Reshaping a nanobody against a bacterial dehydratase

The target is a putative bacterial pterin-4-alpha-carbinolamine dehydratase.

Target sequence: MAQLDDTDRQTLETVLFPRGWQRDGETLKRTYRFADFVQAFGWMNQVALVAERINHHPEWRNVWNRVEVTLTTHDAGGLTAKDVALAQAMEQLAMPFLADRTA

Starting nanobody, numbered sequentially along the chain: EVQLLESGGGEVQPGGSLRLSCAASGFTFRRYDMSWYRQAPGKQREWVSTIDIDGEIYYAESVKGRFTISRDNAKNTLYLQMSSLRAEDTAVYYCAAEVYDPRTRRFIIYWGQGTLVTVKP

All structures and changes in binding described here come from computation, and none has been measured.

Thr104Ser is predicted to be tolerated, with no real change in binding. Neither side chain makes a lasting contact with the target from this spot in the binder's CDR3 loop, so removing a methyl group probably costs nothing. The starting design is kept.

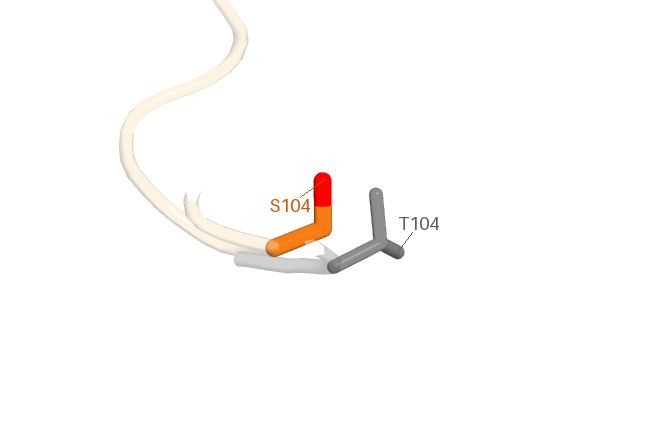
Thr104Ser, with the old side chain in gray and the new one in orange; target residues, blue in these close-ups, are too distant to appear here. Only one of the repeated predictions is pictured each time, with dashes for its possible hydrogen bonds; some don't hold up in repeat predictions, and the text doesn't count them.

Tyr58Asn + Glu98His is predicted to bind better than the starting design. In the binder's CDR2, Tyr58 rested against target Gly20, whereas the smaller Asn58 only grazes target Gly20 and Gln22. In CDR3, Glu98 formed a salt bridge with target Arg19, while His98 lies against target Pro18 instead.

The surrounding contacts shift too. Binder Asp33 takes over the salt bridge, and the binder's framework residues Tyr37 and Trp47 gain hydrogen bonds to target Glu13. Binder Thr50 loses its hydrogen bond to the backbone of target Pro18, and binder Asp54 and Glu56 let go of target Arg33. Setting a ring against the proline while target Arg19 keeps an acidic partner may be a good trade, but neither mutation can be credited alone. Both are carried forward.

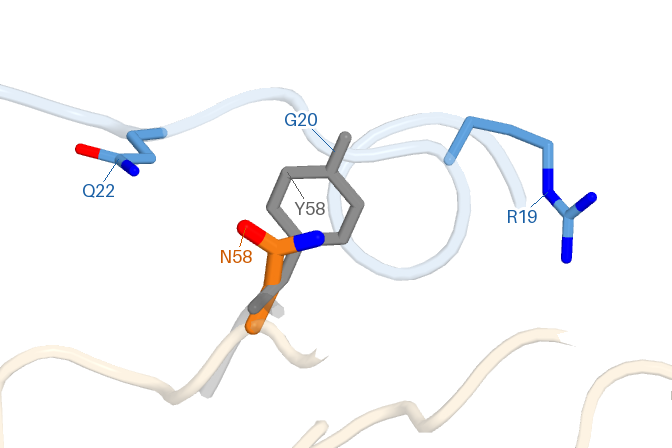
Tyr58Asn beside target Arg19, Gly20 and Gln22.

With Val99Thr, the modelled interface improves. Neither residue at this CDR3 position holds a stable contact with the target, so the effect is probably indirect, perhaps a change in how the loop sits when a hydroxyl replaces a methyl group. Binder Phe107 now reaches target Val15, the backbone of binder Arg105 hydrogen-bonds to target Gln92, and binder Gln44 meets target Arg9. Binder Tyr100 and Arg105 give up contacts with target Ala99 and Pro96, respectively. This mutant becomes the best design so far.

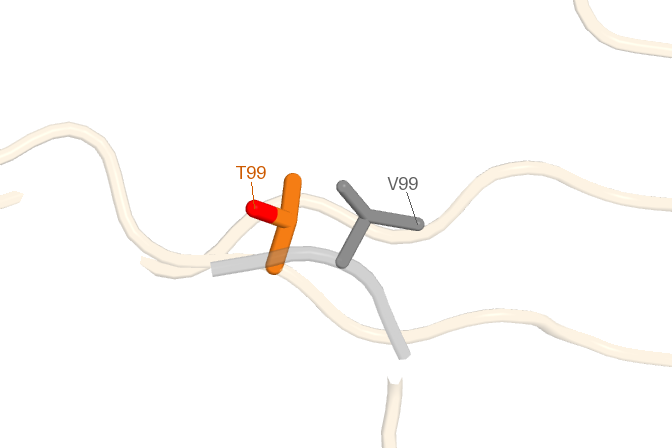
Val99Thr, with no target residue near enough to be drawn.

Asn58Asp + Ile109Glu is predicted to be severely damaging, and the mutant cannot be placed reliably on the target. Binder Asn58 made only glancing contacts, while Ile109 in CDR3 leaned on target Thr14. Both mutations add negative charge, which is costly to remove from water without a partner, though either could be responsible. The pair is dropped.

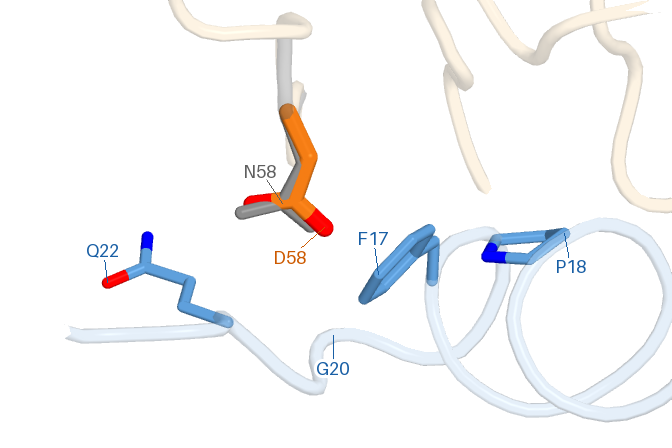
Asn58Asp, overlaid on the earlier design's pose, with target Phe17, Pro18, Gly20 and Gln22.

Ile53Thr + Arg105Gly leaves predicted binding about level with the best design so far, which stays in place. In CDR2, Thr53 loses the contact that isoleucine made with target Thr102. In CDR3, Gly105 keeps the hydrogen bond to target Gln92, since a backbone bond needs no side chain. Binder Gln44 also parts from target Arg9, and binder Ile109 from target Thr14, which suggests that these contacts are dispensable.

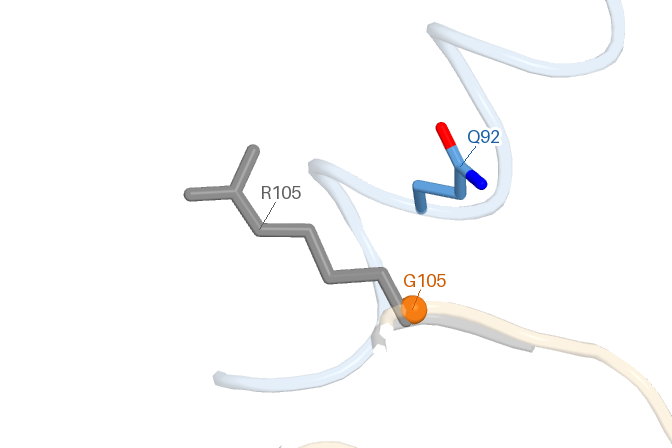
Arg105Gly next to target Gln92.

For His98Thr + Tyr100Phe, the modelled interface deteriorates, and the pair is not kept. Binder Phe100 still lies against target Met95, as tyrosine did, but Thr98 no longer holds target Pro18, and binder Phe107 slips off target Gln92. The missing histidine ring looks the likelier cause, although this mutant does not separate the two changes.

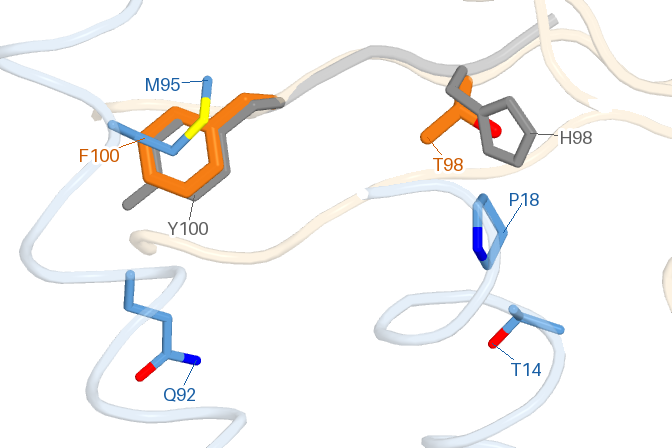
His98Thr + Tyr100Phe with target Thr14, Pro18, Gln92 and Met95.

Thr50Val + Ile109Tyr is predicted to bind far worse and is discarded. Binder Thr50 in CDR2 sat against target Pro18, and binder Ile109 against target Thr14. The mutant yields no trustworthy complex, so its contacts cannot show whether the lost hydroxyl or the bulky new ring is to blame.

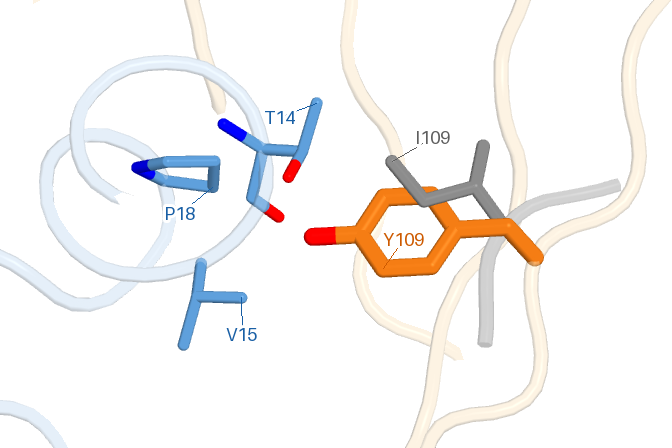
Ile109Tyr, superimposed on the earlier design's pose, with target Thr14, Val15 and Pro18.

Phe107Thr is predicted to be highly damaging. The phenylalanine in CDR3 nestles among target Val15, Arg19, Glu91, Gln92 and Met95, bridging two helical stretches and a loop. Threonine merely brushes target Thr14 and Val15. Elsewhere, binder Trp47 gains packing against target Glu13, and binder Gln44 leaves target Arg9. A small polar side chain seems unable to cover the nonpolar surface that the ring did, and Phe107 stays.

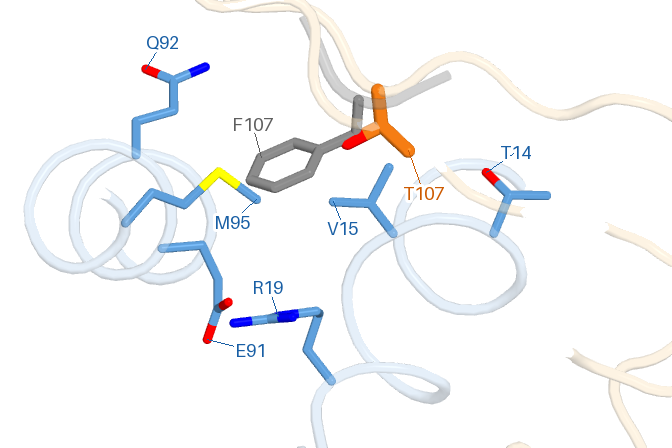
Phe107Thr among target Thr14, Val15, Arg19, Glu91, Gln92 and Met95.

His98Val makes the modelled interface deteriorate sharply. Valine loses the contact with target Pro18, while binder Gln44 and Phe107 disengage from target Arg9 and Gln92, respectively. This single mutation shows that position 98 matters in its own right. A flat histidine ring probably reaches the proline in a way that short, branched valine and threonine cannot. His98 is retained.

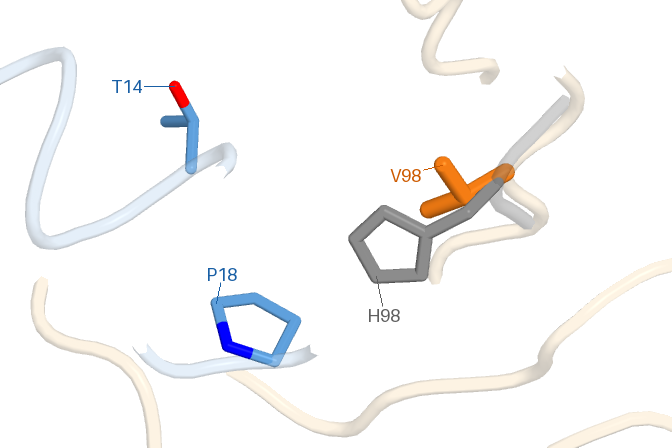
His98Val near target Thr14 and Pro18.

Phe107Gln + Ile109Asn is predicted to bind much worse, with no dependable placement on the target. The mutations put polar amides where CDR3 offered hydrophobic side chains to the patch around target Thr14, Val15 and Met95. Amides probably gain too little from being buried there, and neither is adopted.

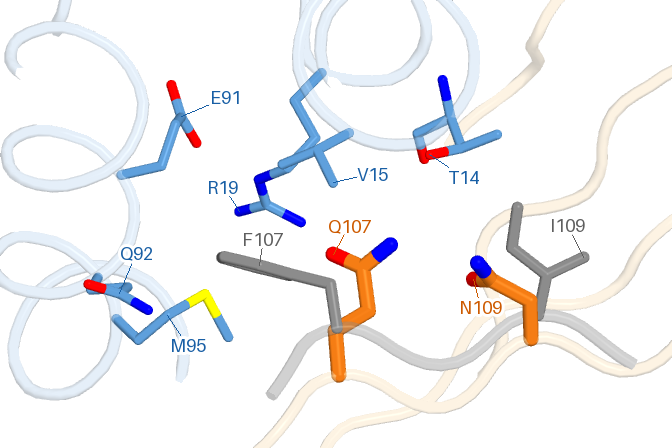
Phe107Gln + Ile109Asn, laid onto the earlier design's pose, with target Thr14, Val15, Arg19, Glu91, Gln92 and Met95.

Ile53Val + His98Thr is predicted to be damaging and is set aside. The shorter binder Val53 only skims target Thr102, and Thr98 loses target Pro18. As with His98Val, binder Gln44 leaves target Arg9 and binder Phe107 leaves target Gln92. Since an earlier mutant tolerated threonine at position 53, suspicion falls mainly on position 98.

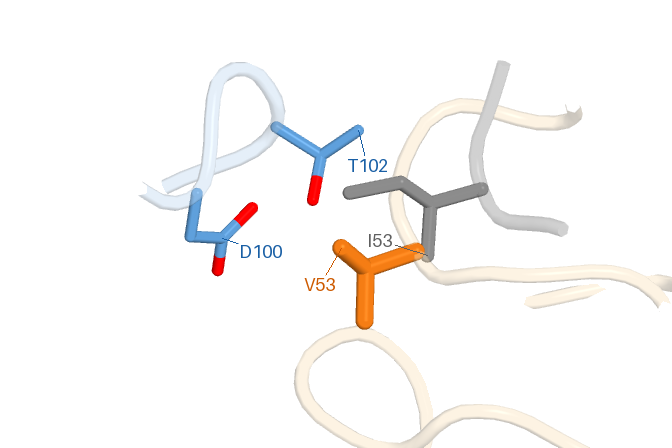
Ile53Val alongside target Asp100 and Thr102.

Asp54Tyr is predicted to be neutral. The aspartate in CDR2 hardly reached target Thr102, and the larger tyrosine rests against target Arg101. Both target residues lie near the end of the chain, where flexibility may make an added contact worth little. The best design so far is unchanged.

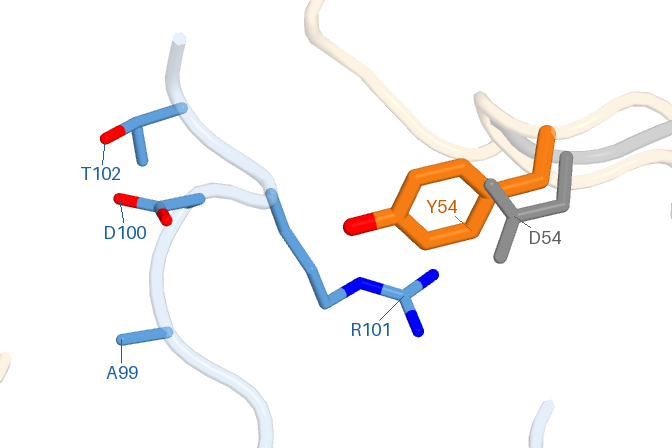
Asp54Tyr with target Ala99, Asp100, Arg101 and Thr102.

Ile109Gln is predicted to bind far worse and is rejected. Isoleucine touched target Thr14, while the glutamine mutant has no convincing bound arrangement. That contact alone does not explain the result, because it vanished harmlessly in Ile53Thr + Arg105Gly. The binder may need a compact hydrophobic residue here to support the shape of CDR3, which would also fit the mutants carrying glutamate, asparagine or tyrosine.

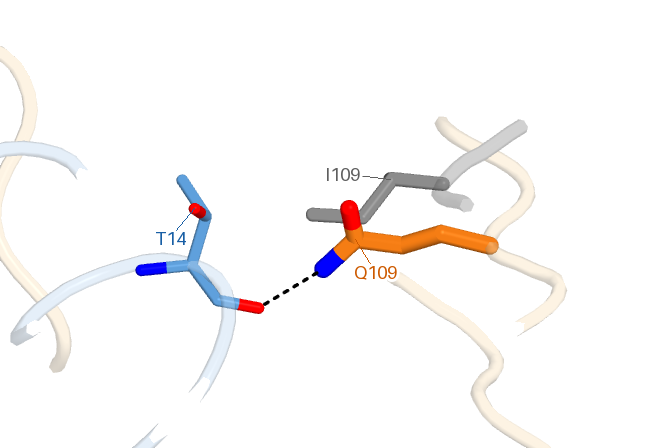
Ile109Gln, placed on the earlier design's pose, beside target Thr14.

With Arg105His, the modelled interface is about as good as before, and the mutation is not taken up. Histidine preserves the backbone hydrogen bond to target Gln92, just as glycine did, so the side chain seems to matter little. Binder Ile109 again loses touch with target Thr14 at no evident cost.

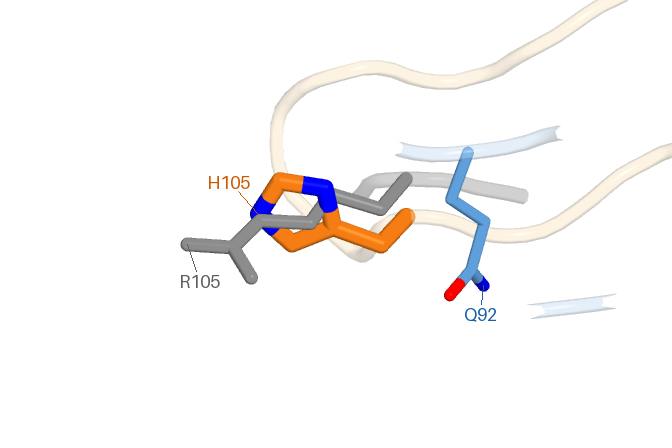
Arg105His and target Gln92.

Phe107Tyr + Ile109Leu is predicted to be strongly damaging, conservative as both mutations are. Binder Leu109 still meets target Thr14. Binder Tyr107 keeps target Val15 and Arg19 but loses target Glu91, Gln92 and Met95. The added hydroxyl may stop the ring from settling against that helix, though leucine's different branching could contribute. Neither change is kept.

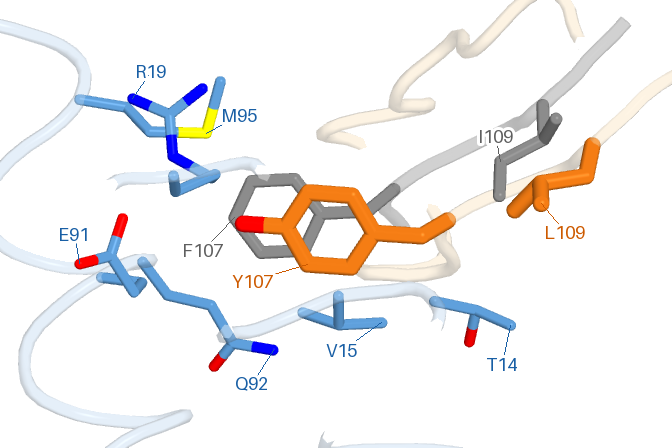
Phe107Tyr + Ile109Leu among target Thr14, Val15, Arg19, Glu91, Gln92 and Met95.

Phe107Met is predicted to bind much worse and goes no further. No reliable complex emerges, so there are no new contacts to inspect. Methionine is hydrophobic but flexible, which suggests that the site between target Val15 and Met95 needs the shape of a rigid ring as well as a nonpolar surface.

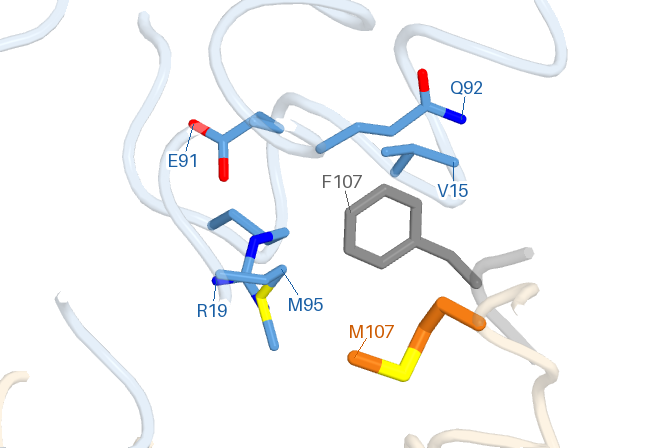
Phe107Met, overlaid on the earlier design's pose, with target Val15, Arg19, Glu91, Gln92 and Met95.

Under Tyr100Asn + Phe107Val, the modelled interface deteriorates greatly, and the pair is dropped. Binder Asn100 still contacts target Met95, but Val107 retains only target Val15, and binder Arg105 loses its backbone hydrogen bond to target Gln92. Valine is probably too small to span the site, although losing the ring at position 100 may add to the harm.

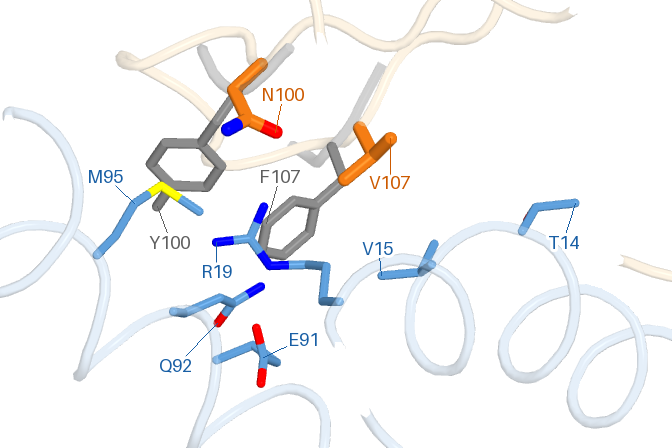
Tyr100Asn + Phe107Val with target Thr14, Val15, Arg19, Glu91, Gln92 and Met95.

Ser35Ala + Thr50Val is predicted to be very damaging and is not carried forward. Binder Ser35 in CDR1 lightly touched target Pro18 and alanine does not, while Val50 packs against the proline as threonine did. Binder Tyr37 loses its hydrogen bond to the backbone of target Glu13, binder Gln44 leaves target Arg9, and binder Glu46 ends up near the like charge of target Glu13. Each mutation removes a hydroxyl, so one or both of these groups may help position this face of the nanobody.

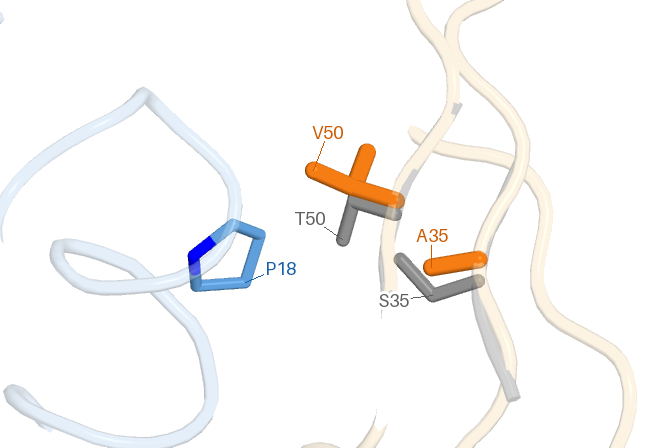
Ser35Ala + Thr50Val around target Pro18.

The best design overall carries Tyr58Asn + Glu98His + Val99Thr. It is predicted to bind far better than the starting nanobody, and its interface is modelled with confidence.

Final sequence: EVQLLESGGGEVQPGGSLRLSCAASGFTFRRYDMSWYRQAPGKQREWVSTIDIDGEINYAESVKGRFTISRDNAKNTLYLQMSSLRAEDTAVYYCAAHTYDPRTRRFIIYWGQGTLVTVKP

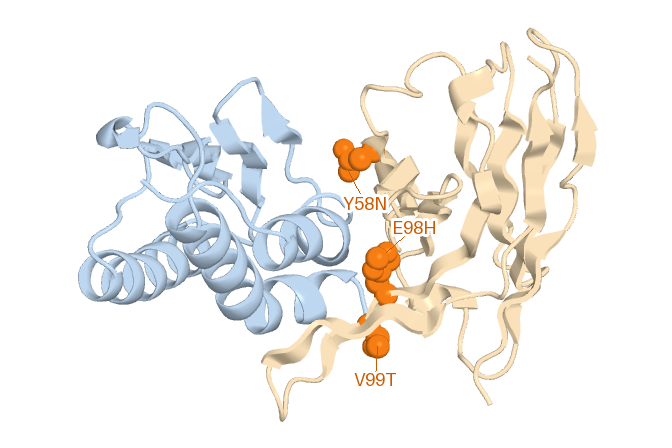
The whole final complex, with the target in pale blue, the binder in pale orange and the side chains of Tyr58Asn + Glu98His + Val99Thr as orange spheres.

The predictions favor a binder anchored by phenylalanine at position 107, set among target Val15, Arg19, Glu91, Gln92 and Met95, with histidine at 98 against target Pro18 and hydrophobic isoleucine at 109. They prefer threonine to valine at 99, apparently for an indirect reason, and support asparagine at 58 only as part of a pair with His98. Around this core, the binder's acidic Asp33 pairs with target Arg19, its Tyr37 and Trp47 hydrogen-bond to target Glu13, and its Trp47 ring covers target Phe17 and Pro18. Binder Thr50 also lies against that proline, and binder Tyr100 against target Met95.

Binder positions 53, 54, 104 and 105 appear to allow some variation, with 105 contributing through its backbone. The predictions argue against replacing Phe107 with anything smaller, more polar or more flexible, putting a short branched residue at 98, placing a polar, charged or bulky one at 109, or removing the hydroxyls at 35 and 50 together.